The target is a bacterial HEAT repeat domain-containing protein, possibly just one domain of it.

Target sequence: MSKVRIKKIQKRNSNFGRRLLTKCLILGLRIKSVDVRTYILQALGKIGDELADPIILDAAKSKDNTIRRFAISALADIGNDRAIDAIIDALNDKESDIRATAAMSLGLLGDMKAEDQLIKLLDDEDDSVRTQAIIALGNLRSNKAFTKLNQMTLTETNEWIRRYISQAIIEIEGGHRS

Starting minibinder sequence: MSEEELIKKMAKPVVAAAEKHAKKRKIFKKNSNGSGKDRKKLKKEDKEFFDDLEDIAEKGEEEYEEEKE

Co-folded model of the target and the binder:
């Protein structure tokens, strides 16, 4: 009996089990505990069954900030076009923690669709949001952001943020030369 | 048994696993000083949660296939 045959059997059972687990986790979102619901959202994102996508997208619009933040993280794990669109919308969230989480997620996903919105976040009032936008634009190797980032080295008052700006500029220039 | 009945049966242990691990995470946050040991313990806890979920899914699948016979 070959290792290939054993792996095939395990994978087949796993696919059925993943769909069952996804449906169970969706039912579990009836629980009112925020802590339990955030764990369920995390699991749904890691499993990646598209059946959960509408519920995770809905959770990204929750009035509870913690639920919204975990939903955005789950959408980042999913990474499809609708998930990315929802994360981009979260760049406009009223809560800075949400904007920062969204910016970080988009930088890690590497999708250029977010470039213009991330550049707008370079002017955000919150230090963490600006930091995550800077890092994300460096990860994207955004030539569009280059002029704005250079201007910010002269005006940004936070010294550790200035270091992130310098690093992002290096990343953008390095991507050009390679 | 139908797939719907299996899902209802499996939902109890799935929710119980989420409740168990959520309580542990809350205790870690309450007592945590942000050390490297605390972060490793939280990662291990998340892995244990997914191990519990995989065990539940495997048992549910076995029950479903046995009853189809």
């Amino acid at each position: 009996m070959s290792k290939v045959r054993i792996k095939k059997i395990q994978k087949r059972n796993s696919n059925f089990g993943r769909r069952l687990l996804t449906k169970c986790l969706i039912l579990g979102l009836r629980i009112k505990s925020v802590d339990v619901r955030t764990y369920i959202l995390q699991a749904l994102g890691k499993i990646g069954d598209e059946l959960a996508d509408p519920i995770i997208l809905d959770a990204a619009k929750s009035k509870d900030n913690t639920i919204r933040r975990f939903a955005i993280s789950a959408l980042a794990d999913i990474g499809n076009d609708r998930a990315i669109d929802a994360i981009i919308d979260a760049l406009n969230d009223k809560e800075s923690d949400i904007r920062a989480t969204a910016a970080m997620s988009l930088g890690l996903l590497g999708d250029m669709k977010a470039e213009d919105q991330l550049i707008k976040l370079l002017d955000d009032e919150d230090d963490s949001v600006r930091t995550q936008a800077i890092i994300a634009l460096g990860n994207l190797r955004s030539n569009k952001a280059f002029t704005k980032l250079n201007q910010m080295t002269l005006t940004e008052t936070n010294e550790w943020i200035r270091r992130y700006i310098s690093q992002a500029i290096i990343e953008i220039e390095g991507g050009h030369r390679s | 048994m139908s797939e719907e009945e299996l899902i209802k049966k499996m939902a109890k242990p799935v929710v119980a696993a989420a409740e168990k691990h959520a309580k542990k995470r809350k205790i870690f946050k309450k007592n945590s000083n942000g050390s490297g040991k605390d972060r490793k313990k939280l990662k291990k806890e998340d892995k244990e949660f997914f191990d519990d979920l995989e065990d539940i899914a495997e048992k549910g699948e076995e029950e479903y296939e046995e009853e189809k016979e």

All structures and binding effects described here are computed predictions, not measurements.

## Variant 1

Problem: In the binder's first helix, E19 rests against target V36, while R25 lies on target Y39 and hydrogen-bonds to it and Q42. Is it correct to say that E19W+R25Y is predicted to outperform the starting design?

Solution: Incorrect; it is predicted to underperform by far. W19 reaches target I31, S33 and V36, and Y25 stays on Y39 without the hydrogen bonds. Added aromatic surface is evidently no guarantee of a better fit, though either replacement could be responsible. The starting sequence remains the working design.

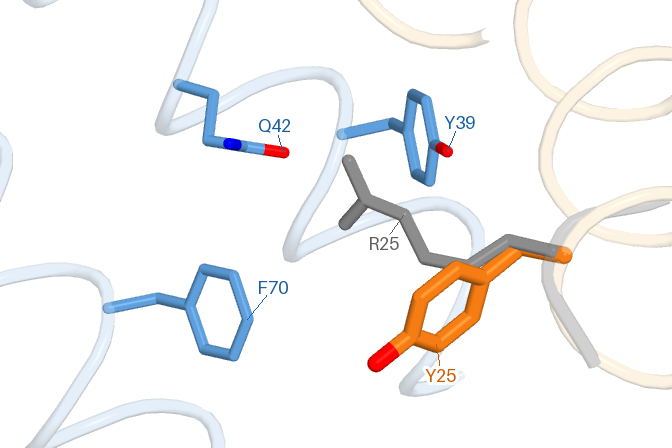
R25Y is shown near target Y39, Q42 and F70, with the old side chain gray, the new one orange and the target's residues blue. In every panel, a dashed line is a polar contact in that particular model; only those that persist from model to model count as bonds in the text.

## Variant 2

Problem: Binder E61, in the second helix, leans on target F16. Is E61D likely to harm binding?

Solution: Yes, it is predicted to be harmful and is dropped. D61 only grazes target N13, F16 and G17. The charge is unchanged, so the shorter side chain probably lacks the reach to cover the F16 ring.

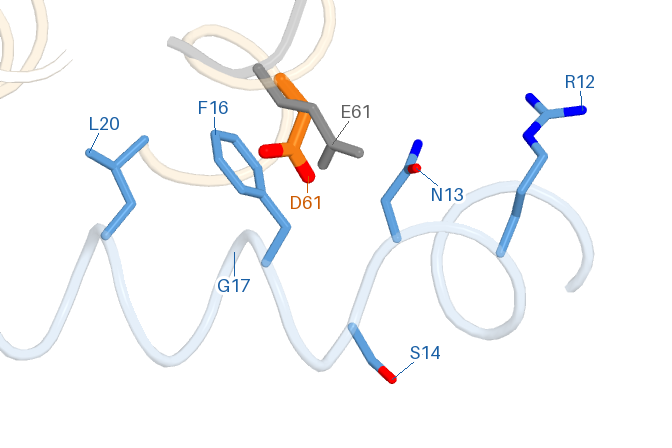
E61D is shown with target N13, F16, G17 and their neighbors.

## Variant 3

Problem: In the binder's second helix, F49 sits against target Y39 and A43, and Y64 against F16. Does predicted binding survive F49L+Y64F intact?

Solution: No, it weakens sharply in the prediction, and the pair is discarded. The binder cannot be placed reliably, so no new contacts can be read. One replacement removes a ring and the other a hydroxyl, and this variant cannot separate their effects.

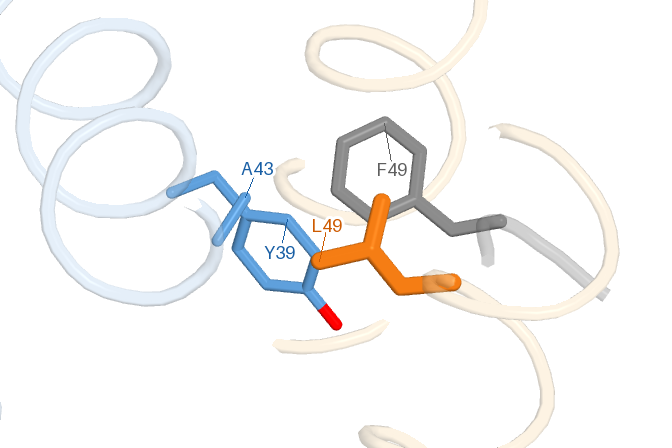
F49L is shown beside target Y39 and A43.

## Variant 4

Problem: In the binder's first helix, V14 meets target C24 and L25, and A22 nestles against D35, V36 and Y39. Would the binder be expected to bind better or worse after V14A+A22N?

Solution: Much worse, the prediction suggests, so neither is kept. No trustworthy bound arrangement emerges. Trimming valine may leave a hydrophobic gap, and asparagine is less suited to a helix than alanine, but neither effect is isolated.

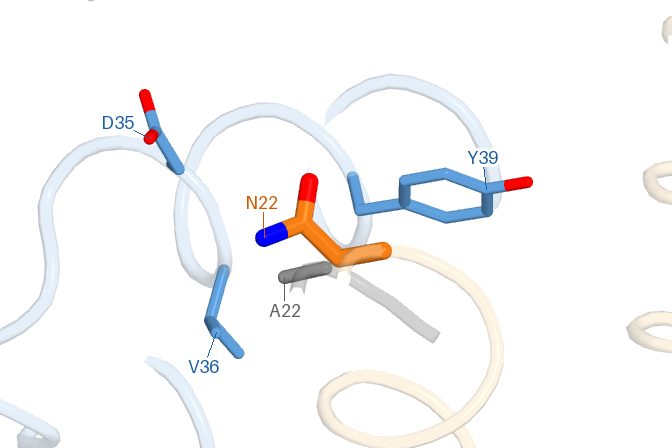
A22N is shown among target D35, V36 and Y39.

## Variant 5

Problem: Binder F49 again starts out against target Y39 and A43. After F49L alone, is the binder predicted to attach better than before?

Solution: No, it is predicted to attach far less well, and F49 stays. The binder's placement is again uncertain. Leucine is hydrophobic too, so the broad, flat ring probably matters for fitting against Y39. This replacement could account for variant 3 without any contribution from Y64F.

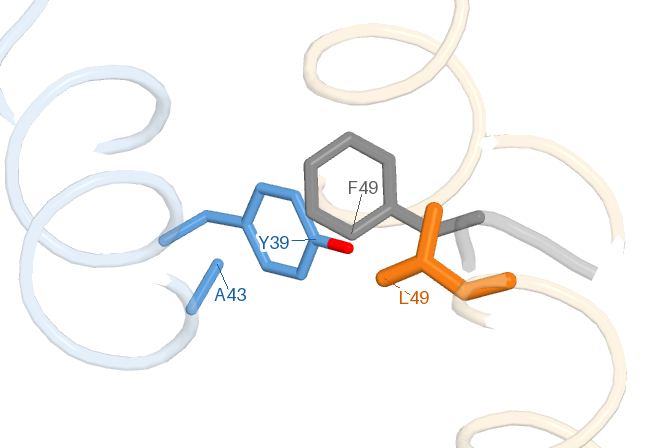
F49L is shown with target Y39 and A43.

## Variant 6

Problem: Binder R25 lies along target Y39 and hydrogen-bonds to Y39 and Q42. Is it correct to say that R25W outperforms the working design in predicted binding?

Solution: Incorrect; predicted performance is on par, and R25 is retained. W25 still covers Y39, but the arginine's hydrogen bonds disappear, as does the one from binder D46 to Y39. Those bonds seem dispensable, or the large ring compensates. This casts suspicion on E19W in variant 1, although tyrosine may behave differently from tryptophan at 25.

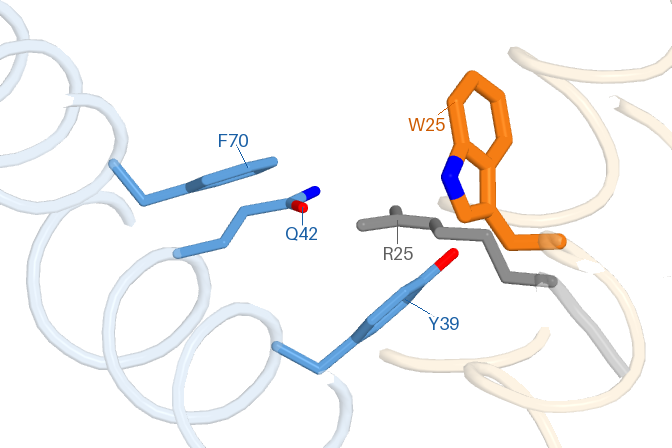
R25W is shown near target Y39, Q42 and F70.

## Variant 7

Problem: Binder M10, in the first helix, contacts target L20 and C24. Is M10Y likely to harm binding?

Solution: No, it is predicted to be beneficial and joins the working design. Y10 itself only brushes L20 and C24. Elsewhere, binder L6 gains contact with target F16 and binder I56 with L21, while binder I7 loses C24. The benefit may come from how the helices settle, since the tyrosine's own contacts do not explain it.

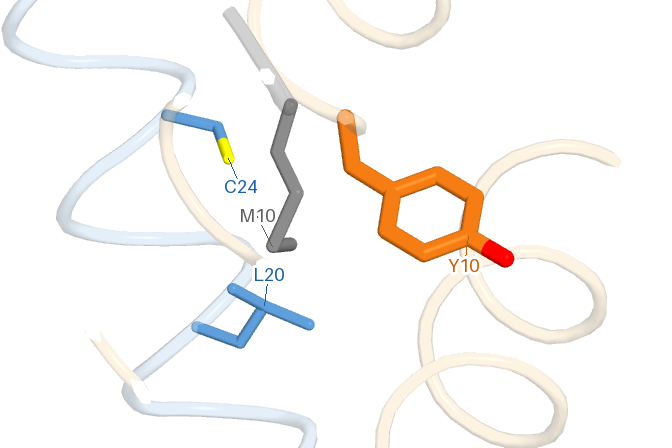
M10Y is shown beside target L20 and C24.

## Variant 8

Problem: Binder E62, in the second helix, makes no lasting contact with the target. Does predicted binding survive E62A intact?

Solution: Yes, it is predicted to stay intact, but without a gain the replacement is not adopted. A62 does not engage the target either. Both residues suit a helix, and there is apparently no interaction here to lose.

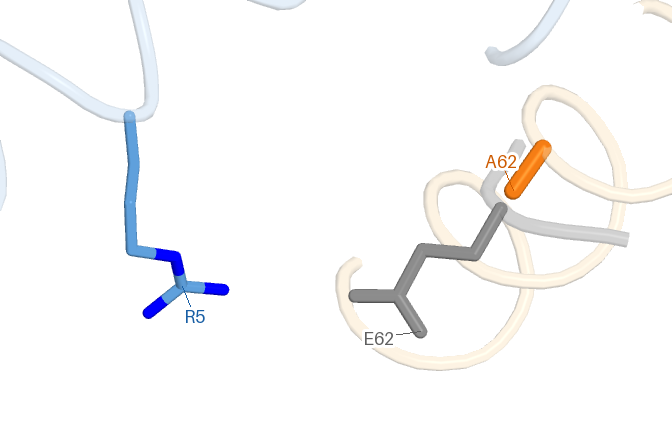
E62A is shown with target R5.

## Variant 9

Problem: Binder I7, in the first helix, touches target L20 and K23, and binder D46, in the second, now hydrogen-bonds to Y39 and Q42. Would the binder be expected to bind better or worse after I7V+D46N?

Solution: Better, by prediction, and both enter the working design. V7 keeps L20 and K23, N46 only skims Y39 and Q42, and binder I56 loses its hold on target L21. These contacts do not explain the gain. A neutral amide may cost less to shield from water than a carboxylate, but the credit cannot be divided.

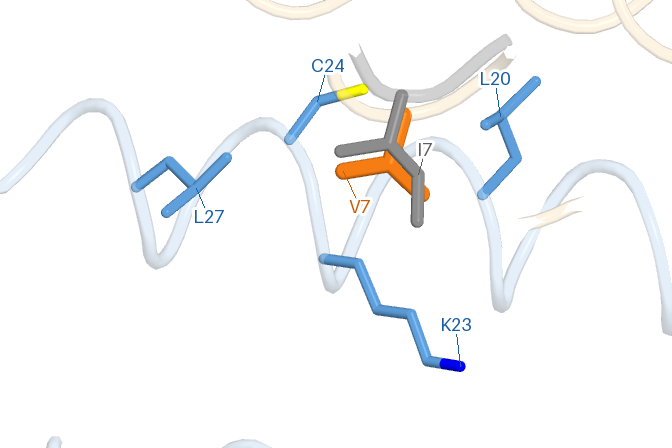
I7V is shown among target L20, K23, C24 and L27.

## Variant 10

Problem: In the binder's second helix, E54 contacts target I9, R12 and N13, with a salt bridge to R12 and a backbone hydrogen bond with N13. Binder A57 faces target G17 and L21. After E54M+A57Y, is the binder predicted to attach better than before?

Solution: No, it is predicted to attach far less well, and both are dropped. M54 makes no stable contact, while Y57 remains against G17 and L21. Losing the acid's grip on the R12 loop is a plausible cause, as is crowding where alanine allowed a close approach.

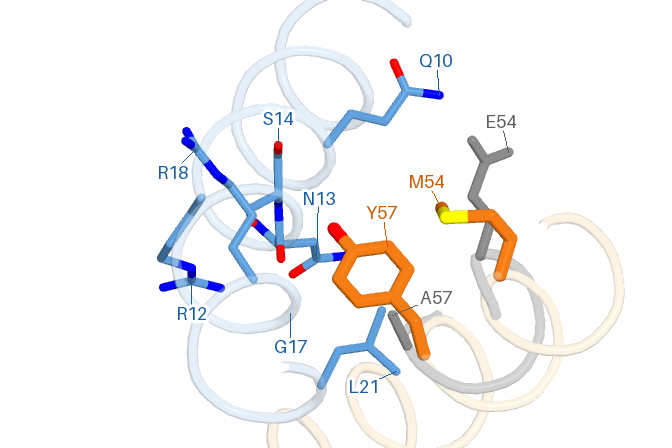
A57Y and E54M are shown with target R12, N13, G17, L21 and their neighbors.

## Variant 11

Problem: Binder A22 sits against target D35, V36 and Y39. Is it correct to say that A22H outperforms the working design in predicted binding?

Solution: Incorrect; the two are predicted to be on par, so A22 stays. H22 keeps D35 and Y39 but not V36. Binder V7 picks up target C24, A11 picks up L27 and N46 hydrogen-bonds to Q42, while V15 loses I31. The site seems to accept a larger polar residue through adjustments that roughly cancel.

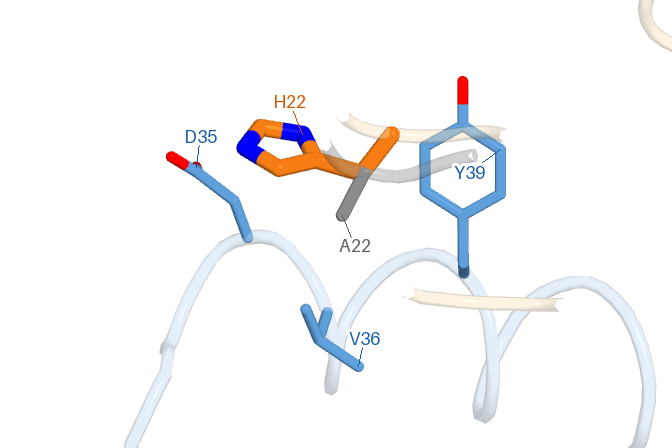
A22H is shown among target D35, V36 and Y39.

## Variant 12

Problem: In the binder's second helix, L53 rests on target L21, and E58 forms a salt bridge with R12. Is L53K+E58I likely to harm binding?

Solution: Yes, it is predicted to be very harmful and is set aside. K53 still meets L21, and I58 touches target I9 instead of pairing with R12. The first helix gains contacts, but binder F49 loses target A43, and F50 loses Q42 and A43. A charge on a hydrophobic surface and a missing salt bridge could each contribute.

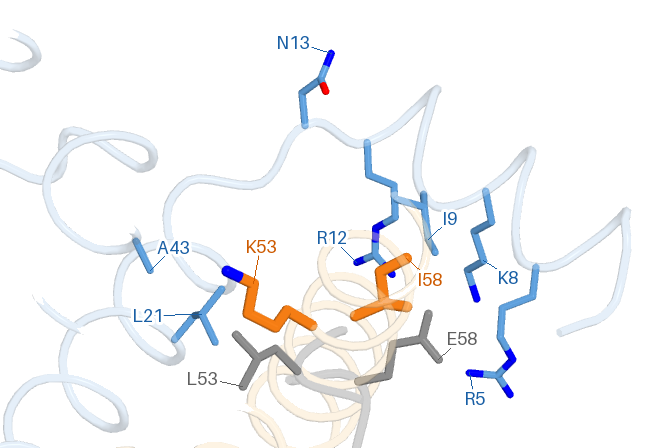
L53K and E58I are shown with target I9, R12, L21, A43 and nearby residues.

## Variant 13

Problem: Binder L53 touches target L21, and binder E54 engages I9, R12 and N13. Does predicted binding survive L53F+E54K intact?

Solution: No, it is predicted to weaken greatly, leaving the working design unchanged. F53 reaches both L21 and L25, but K54 finds no steady partner. Binder R25 gains hydrogen bonds, while A11 loses target C24 and F50 loses Q42 and A43. Lysine may be repelled by R12, though the bulkier F53 could also displace its neighbors.

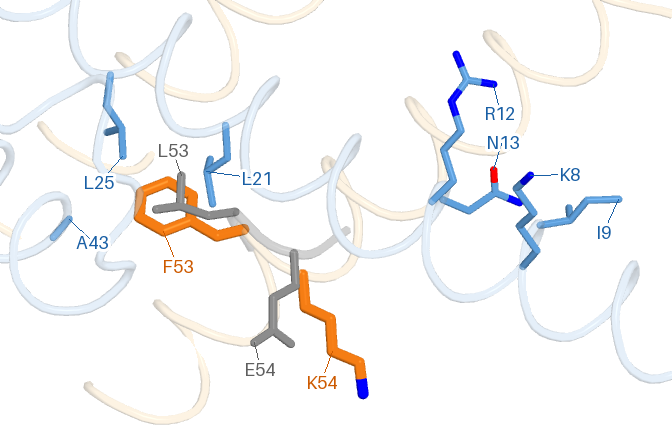
L53F and E54K are shown with target R12, N13, L21, L25 and nearby residues.

## Variant 14

Problem: Binder A22 adjoins target D35, V36 and Y39, and binder E54 holds I9, R12 and N13. Would the binder be expected to bind better or worse after A22L+E54Q?

Solution: Worse, the prediction indicates, and the pair is not kept. L22 loses Y39, and the first helix's contacts shift. Q54 touches only N13, without the salt bridge or backbone hydrogen bond. Every variant removing E54 lowers predicted binding, which suggests its charge matters, although each carries another replacement.

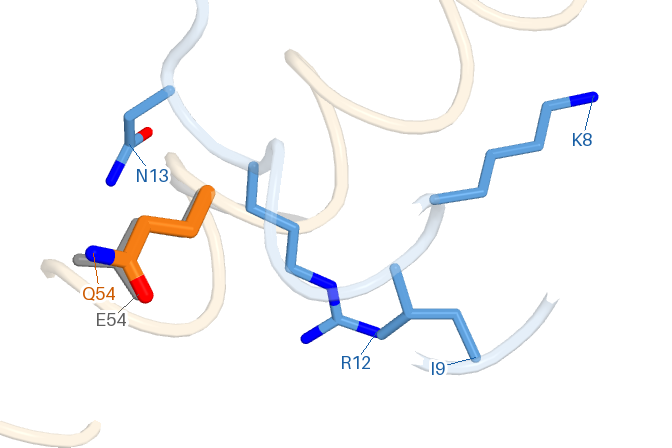
E54Q is shown near target K8, I9, R12 and N13.

## Variant 15

Problem: Binder L53 lies against target L21, which binder I56 just brushes. After L53D+I56V, is the binder predicted to attach better than before?

Solution: No, it is predicted to attach far less well, so both are discarded. No dependable placement is found. Burying aspartate against leucine would be costly, making L53D the likelier cause, but I56V is not tested alone.

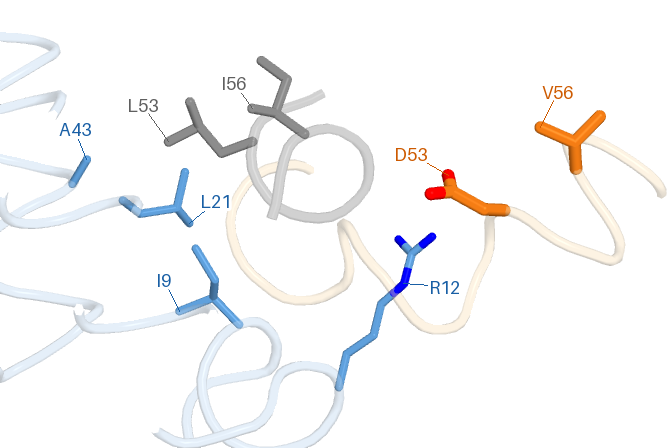
L53D and I56V are laid onto the earlier design's pose, with target I9, R12, L21 and A43.

## Variant 16

Problem: In the binder's second helix, F50 contacts target Q42, A43 and K46, and Y64 lies on F16. Is it correct to say that F50M+Y64W outperforms the working design in predicted binding?

Solution: Correct; it is predicted to outperform it, and both are adopted. M50 keeps A43 and K46, and W64 stays on F16. Binder L6 gains target L20, V7 gains C24 and A11 gains L27, while E3 loses F16. Flexible methionine may ease the fit, and tryptophan may cover F16 more fully, but neither is isolated.

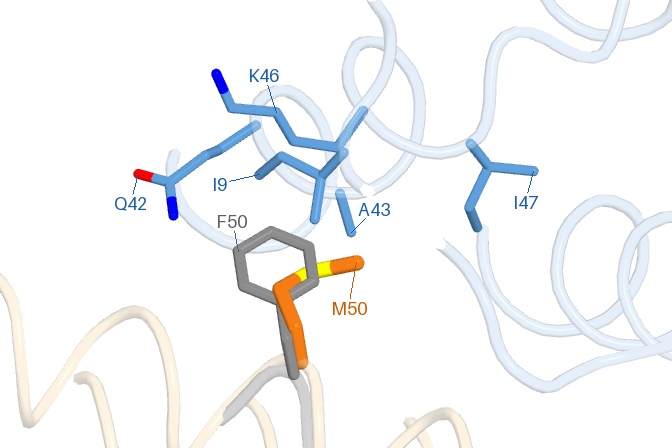
F50M is shown near target Q42, A43, K46 and their neighbors.

## The resulting design

The best design overall carries I7V+M10Y+D46N+F50M+Y64W. It is predicted to bind far better than the start, with a confidently modelled interface.

Final sequence: MSEEELVKKYAKPVVAAAEKHAKKRKIFKKNSNGSGKDRKKLKKENKEFMDDLEDIAEKGEEEWEEEKE

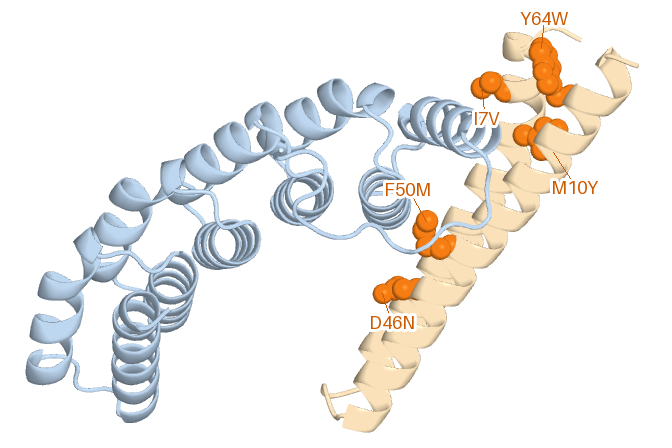
The whole final complex shows the target in pale blue, the binder in pale orange and side chains that differ from the start as orange spheres.

## What the predictions favor

The predictions favor hydrophobic cover for the target helix running from F16 to L27. Binder L6, V7, A11 and V14 supply it from one side, and L53 and A57 from the other. At target F16, they favor glutamate over aspartate at binder 61 and accept a large aromatic at 64. Tyrosine beats methionine at binder 10, apparently indirectly.

Against target Y39 and A43, phenylalanine at binder 49 is the clearest preference, with methionine suitable beside it at 50. Binder R25 and K26 pair with target D35 in the final model, though 25 tolerates tryptophan and nearby 22 tolerates histidine. Target R12 appears to want acidic partners, supplied by binder E54, D55 and E58.

The predictions argue against leucine at 49 and a shorter acid at 61. Less certainly, since the evidence comes from paired replacements, they discourage removing the acids facing R12, putting a charge or extra bulk at 53, enlarging 19 or 57, and shrinking 14.